Our target is a cold-shock protein from Actinomycetota, or possibly one domain of it. The site is a surface of strands and loops with a short helical stretch, and it mixes hydrophobic and charged side chains.

Here is the target: MQVNPLTLGISRGIVTQFDRETGLGIIACADGTELRFHCIAITDGSRSVEVGASVCFRVFPGMKGNAEAGVVEKL

And here is our starting point, a helical minibinder of 83 residues: SKSKLERLLDAFEKALPSARGYAEEKIAEFYEVNGIPKPPGMPVSEVPLSREQERAVLEYLFNFFAPINPRFGRIVLEVMNNN

Co-folded model of the target and the binder:
Amino acid sequence: MQVNPLTLGISRGIVTQFDRETGLGIIACADGTELRFHCIAITDGSRSVEVGASVCFRVFPGMKGNAEAGVVEKL
Amino acid sequence: SKSKLERLLDAFEKALPSARGYAEEKIAEFYEVNGIPKPPGMPVSEVPLSREQERAVLEYLFNFFAPINPRFGRIVLEVMNNN
């Protein structure tokens, strides 16, 4: 049975970097992939996240074929 | 008077300073993928665009930002609709 593609976009990871000046951060997933995100994607509106925080997120394709994390929710 | 992209970048910065640089990055990526030349050192908001190119980059920005953060999507839409 094929599941809804939107539900397949929910991923988990840990924030490994966050730069307050640029608002950019990196999420590391258990499979070794790393995804960039910007703090505007943090759903609670805080625009901030601690390094080491567990998050869930959706993967968005970038224009140059790279993937980015969006809809970042702190767990 | 300011271009639509300049107004968009100013509005992003007012909402969140770091969002300006993020939007500039996405505009620059759009230019690269779409073969729009940007002289080194020129701000993305100063690159000459046809009316069709300006509309296309604004539509791209809306489609990118709206699902990530609805507030920023609305800013793009307001710029697209205000002359």
């Amino acid at each position: 049975m094929q599941v809804n593609p939107l539900t397949l976009g929910i991923s988990r990871g840990i924030v490994t970097q966050f730069d307050r000046e640029t608002g950019l951060g990196i999420i590391a997933c258990a499979d070794g992939t790393e995804l960039r995100f910007h703090c505007i994607a943090i759903t609670d509106g805080s625009r901030s996240v601690e390094v080491g925080a567990s998050v869930c997120f959706r993967v968005f394709p970038g224009m140059k074929g790279n993937a980015e994390a969006g809809v970042v929710e702190k767990l | 008077s300011k271009s639509k992209l300049e107004r968009l970048l100013d509005a992003f910065e007012k909402a969140l300073p770091s969002a300006r640089g993020y939007a500039e990055e996405k505009i620059a990526e759009f230019y690269e993928v779409n073969g729009i030349p940007k002289p080194p050192g020129m701000p993305v908001s100063e690159v000459p665009l046809s009316r069709e190119q300006e509309r296309a980059v604004l539509e791209y920005l809306f489609n990118f930002f709206a699902p990530i953060n609805p507030r920023f999507g609305r800013i793009v839409l307001e710029v697209m609709n205000n002359n």

Every structure and binding effect we will see is predicted by computation, and none is measured. Each design makes one substitution in the binder and is compared with the best design so far, which I will call the reference.

We begin with A19G, in the binder's second helix, where the alanine grazes the target's H38 and I40. Predicted engagement falls relative to the reference. The glycine keeps only the faint contact with H38, although binder A15 gains a backbone hydrogen bond to target R47 and binder L16 reaches I40. Glycine's flexibility may weaken the helix.

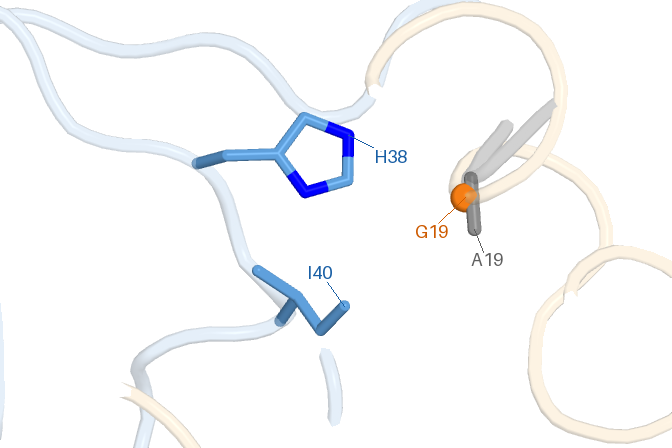
A19G beside target H38 and I40, with the old side chain in gray, the new one in orange and target residues in blue. These views use one predicted model apiece and draw its polar contacts as dashes; the text counts only contacts that most of the models share.

In the same helix, Y22Q replaces a tyrosine that lies against the target's L24, H38 and I40 and hydrogen-bonds to its E68. The prediction classes this as strongly affinity-reducing. No reliable bound arrangement emerges, so there are no new contacts to read. Glutamine can hydrogen-bond, but it probably cannot replace the ring's broad surface.

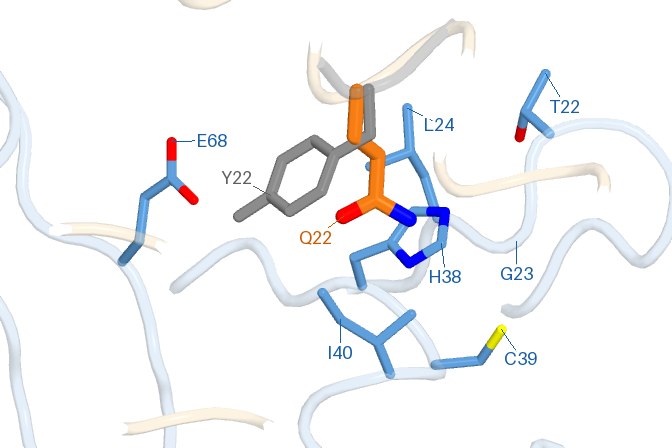
Y22Q laid onto the earlier design's pose, with target residues including L24, H38, I40 and E68.

N69G takes us to the loop after the third helix, where the asparagine rests on target I40 and hydrogen-bonds to its backbone. The modelled hold is looser. Glycine only brushes I40, and the lost hydrogen bond and packing are the likely cost.

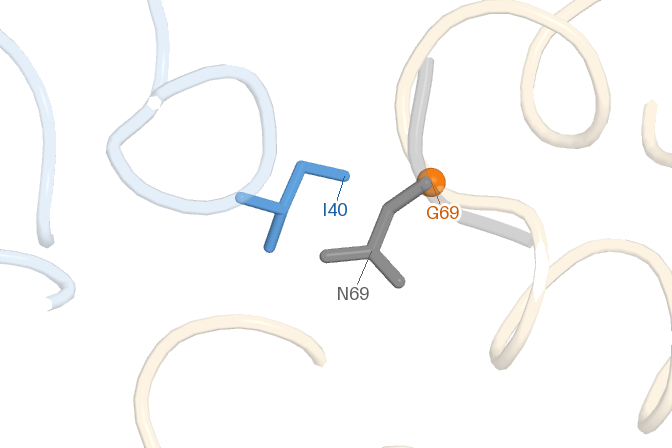
N69G next to target I40.

Its neighbour in the third helix, an isoleucine, touches the target's I40 and A41. With I68M, predicted engagement is comparable to the reference. Methionine keeps both partners and reaches target F60, so a flexible hydrophobic chain seems to serve about equally well. We keep the isoleucine.

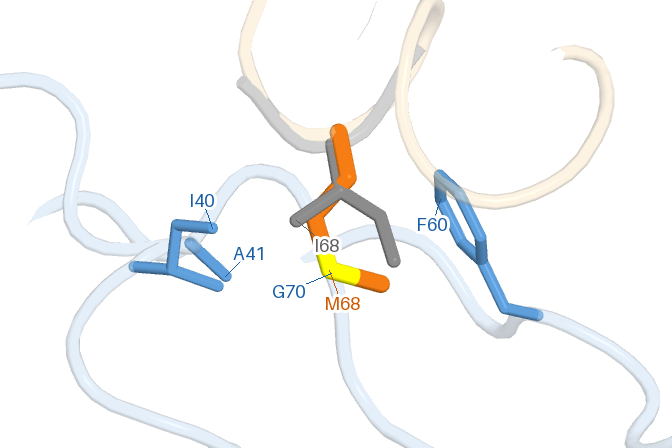
I68M with target I40, A41, F60 and G70.

Back in the second helix, E25A removes a glutamate that forms a salt bridge with target R36 but also lies near the negative target E68. The computed verdict is affinity-neutral, and the reference stays. Alanine makes no lasting contact. Perhaps the lost attraction and the relieved repulsion roughly cancel.

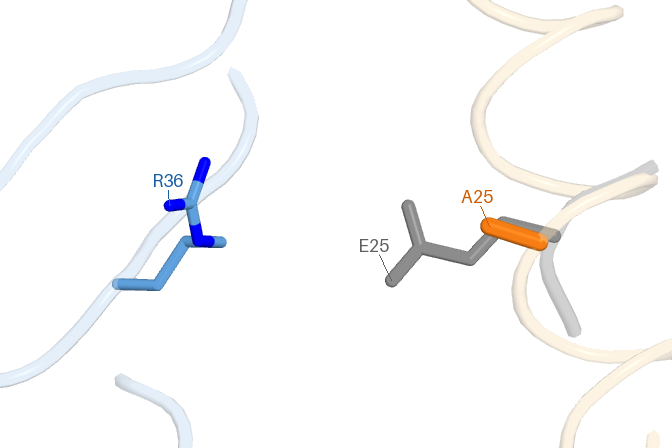
E25A near target R36.

E25R gives that same glutamate, between the target's R36 and E68, the opposite charge. The predicted grip loosens. The arginine sits near R36, while binder K26 is no longer close to it. Since alanine is tolerated, the new repulsion is a likelier cause than the missing salt bridge.

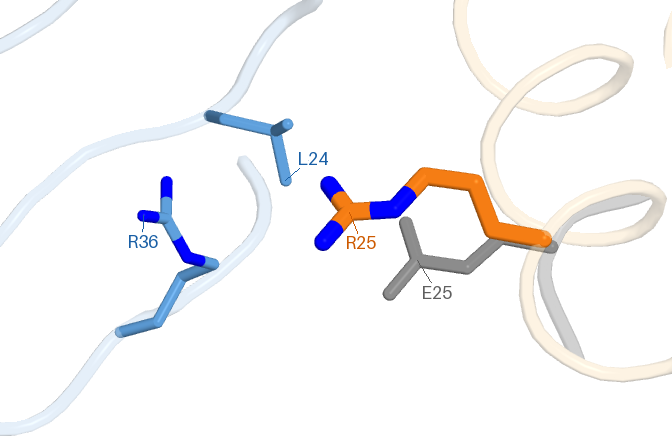
E25R with target L24 and R36.

I68P returns to the isoleucine touching the target's I40 and A41. Modelled engagement drops far below the reference. Proline keeps A41 but loses I40, even as binder L16 picks up that residue. Unlike methionine, proline has little reach and constrains the backbone, and either could explain the drop.

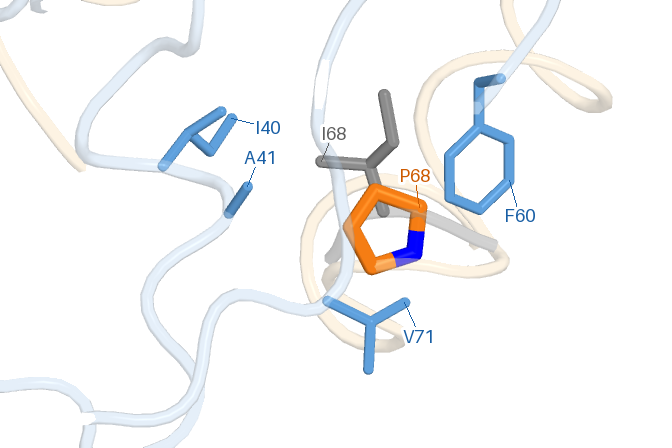
I68P with target I40, A41, F60 and V71.

Next is F30L, in the second helix, where the phenylalanine leans on target M63. It is predicted to be affinity-neutral and is not carried forward. Leucine touches M63 too, which suggests that this contact does not need an aromatic ring.

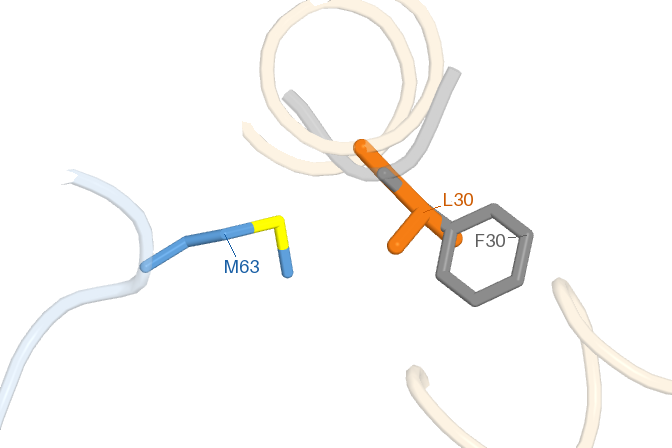
F30L beside target M63.

Y22R revisits the tyrosine that meets the target's L24, H38, I40 and E68. The computed hold is far looser. Again we get no trustworthy bound structure. Arginine could in principle pair with E68, yet it fares much as glutamine does, so the ring's fit against this patch probably matters.

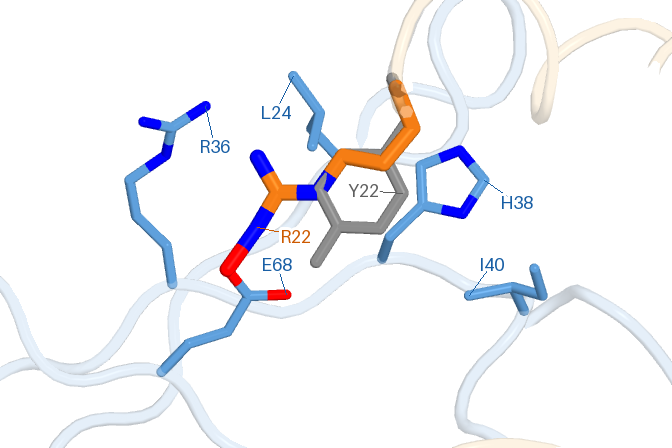
Y22R with target L24, R36, H38, I40 and E68.

Early in the second helix, S18L replaces a serine that touches target T22 and makes both side-chain and backbone hydrogen bonds with target H38. Predicted engagement is sharply reduced. Leucine contacts the target's T22 and C39, but the bonds to H38 vanish. Elsewhere, binder L16 reaches target I40 and binder F64 reaches target E68. The larger side chain may force a shift in a spot that suits something small and polar.

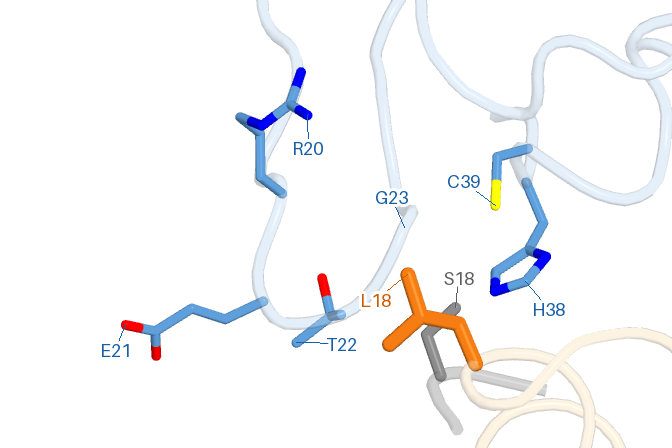
S18L with target residues including T22, H38 and C39.

A23L, also in the second helix, enlarges an alanine that has no consistent contact with the target. The prediction calls it affinity-enhancing, and this design becomes the reference. Leucine does not engage the target either, so contacts do not explain the gain. It may improve the binder's own packing.

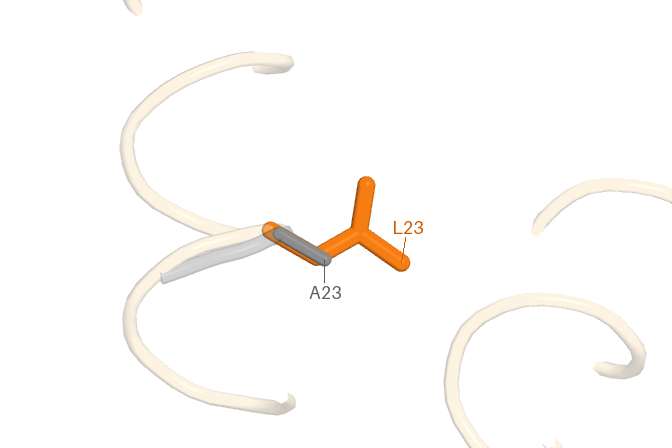
A23L, with no target residue near enough to be drawn.

In the fourth helix, R71E changes an arginine that sits close to another positive charge, target R47. The modelled hold tightens, and we carry R71E forward with A23L. The glutamate forms a salt bridge with R47, so the gain plausibly comes from turning repulsion into attraction.

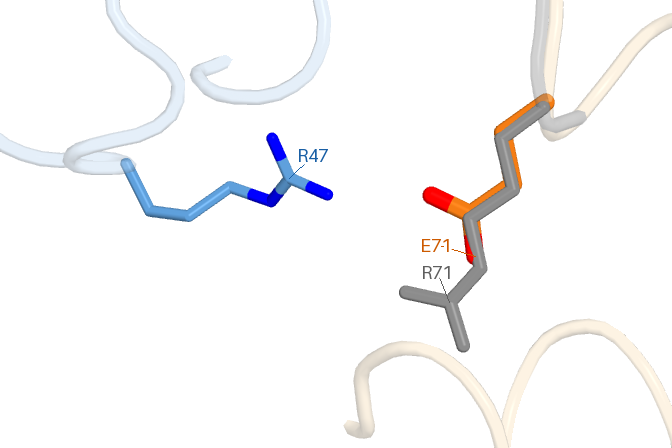
R71E facing target R47.

L16R alters the loop before the second helix, where the leucine lies against that same target R47. Computed engagement is greatly reduced. The arginine touches R47 and target I40, while binder N69 loses its packing against I40. A long, positive side chain may crowd this region and sit poorly beside R47.

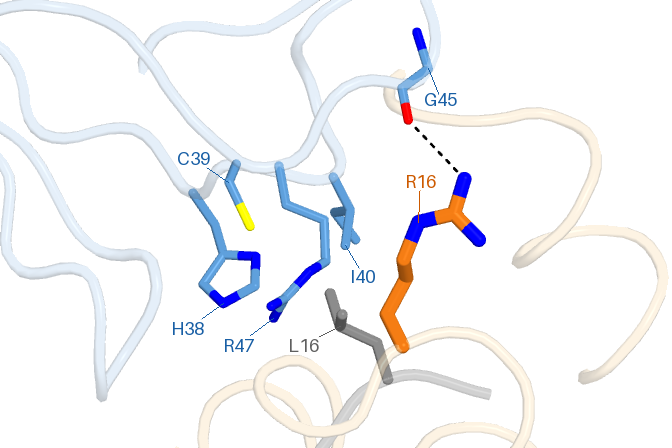
L16R with target residues including H38, I40 and R47.

In the third helix, Y60R replaces a tyrosine that rests against target M63. It comes out as affinity-enhancing in the prediction and joins A23L and R71E in the reference. Arginine keeps the M63 contact and adds a hydrogen bond to the backbone of target G62. Its long stem and polar tip seem to suit a loop offering both a hydrophobic side chain and accessible backbone.

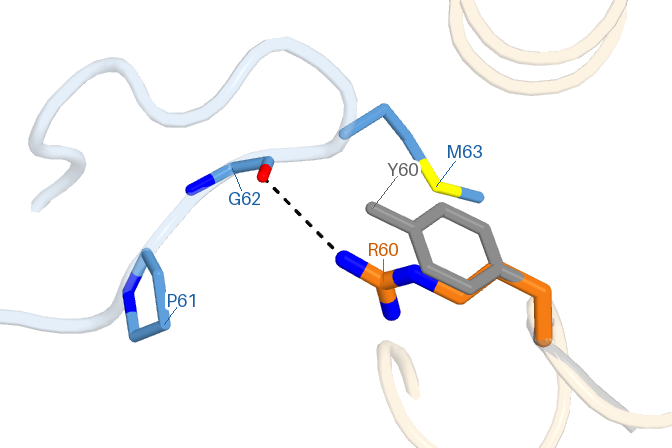
Y60R with target P61, G62 and M63.

Further along that helix, N63T swaps an asparagine with no persistent target contact. The predicted hold is much as it was, so we keep the asparagine. Threonine also stays out of the interface, which probably explains the indifference.

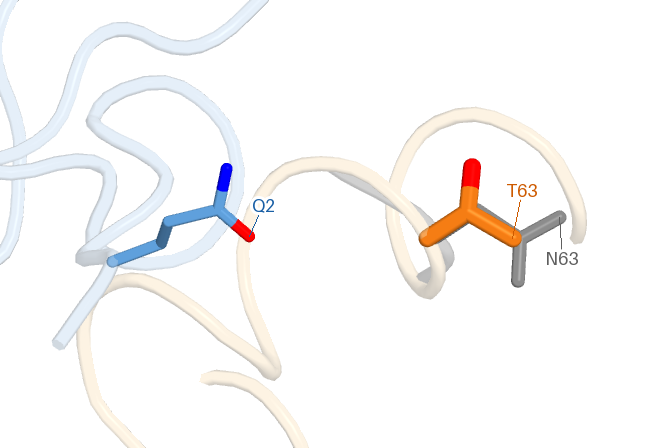
N63T with target Q2.

K26D is in the second helix, where the lysine forms a salt bridge with target E68, touches target M63 and lies near the positive target R36. Modelled engagement falls steeply. Aspartate keeps M63 but puts a negative charge beside E68, and binder E29 is no longer close to that glutamate. Trading the salt bridge for repulsion is the likely problem.

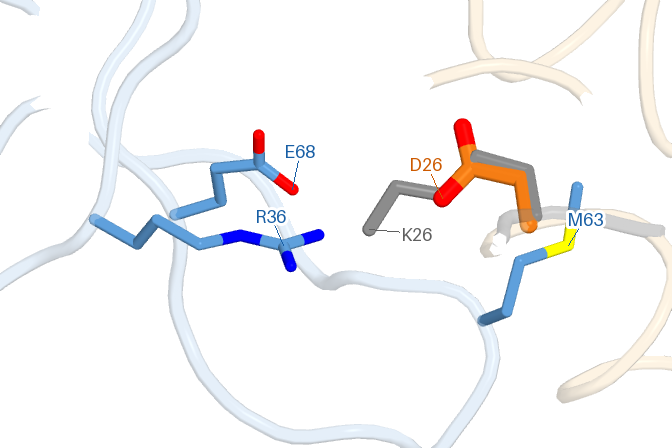
K26D with target R36, M63 and E68.

L61I changes only the branching of a third-helix leucine that contacts target M63. The computed classification is strongly affinity-reducing. Isoleucine loses M63, as does binder K26, and the binder's E29 and V33 lose target K64. There are gains too: binder S18 adds a hydrogen bond to target H38, V33 reaches M63, and binder I68 reaches target F60. Branching nearer the backbone may reposition the helices around the target's loop.

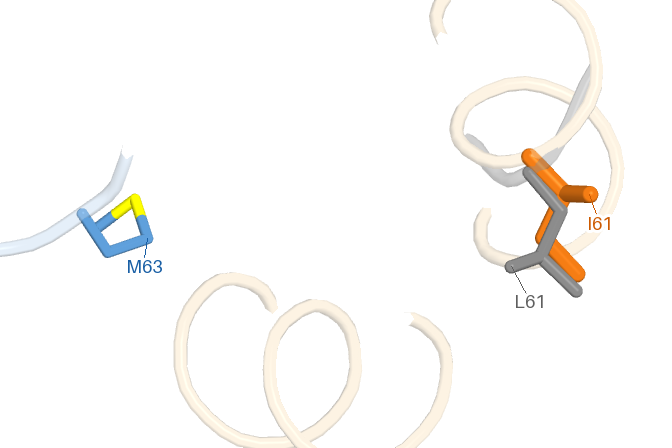
L61I beside target M63.

E29Y replaces a second-helix glutamate that lies along the target's M63 and K64, near the like charge of its E68. The predicted hold is much looser. Tyrosine keeps only M63. Binder V33 loses K64 and binder R60 loses both G62 and M63, although binder I68 gains target F60. The bulky ring may disturb the fit around this loop, outweighing any relief from repulsion.

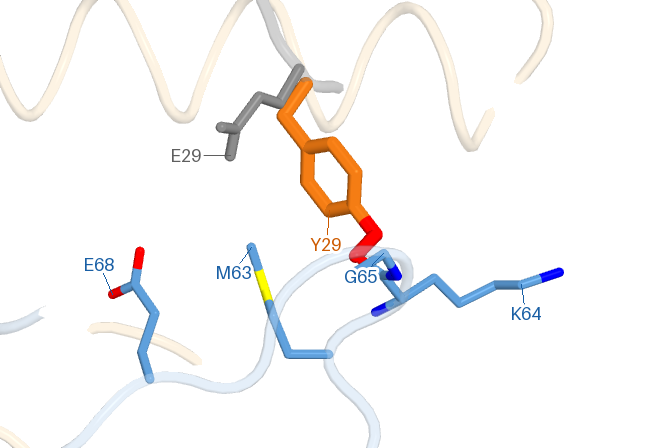
E29Y with target M63, K64, G65 and E68.

The best design overall therefore carries A23L, R71E and Y60R. It is predicted to bind far better than the start, and its interface is modelled with confidence.

Its sequence is: SKSKLERLLDAFEKALPSARGYLEEKIAEFYEVNGIPKPPGMPVSEVPLSREQERAVLERLFNFFAPINPEFGRIVLEVMNNN

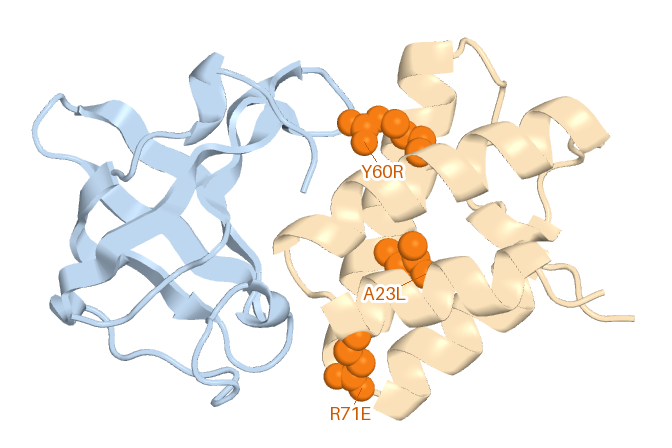
The final complex, with the target in pale blue, the binder in pale orange and the side chains that differ from the start as orange spheres.

So what does this target want from a binder? Around its L24, H38 and I40, the predictions favor the binder's aromatic Y22, with the small S18 and A19 nearby. Target I40 is also met by the binder's F65 and F72, which go untested, by the hydrogen-bonding N69, and by a hydrophobic side chain at 68, either isoleucine or methionine. At the target's G62 to K64 loop, they favor arginine at binder position 60, leucine at 61 and glutamate at 29, while 30 accepts phenylalanine or leucine.

They also favor complementary charges, with binder K26 against target E68 and binder E71 against target R47, though the salt bridge from binder E25 appears dispensable. Away from the interface, leucine is preferred to alanine at 23. The changes to avoid in the binder, on these predictions, are arginine at 16 or 25, aspartate at 26, glutamine or arginine at 22, extra bulk at 18 or 29, glycine at 19 or 69, proline at 68 and even the modest change to isoleucine at 61.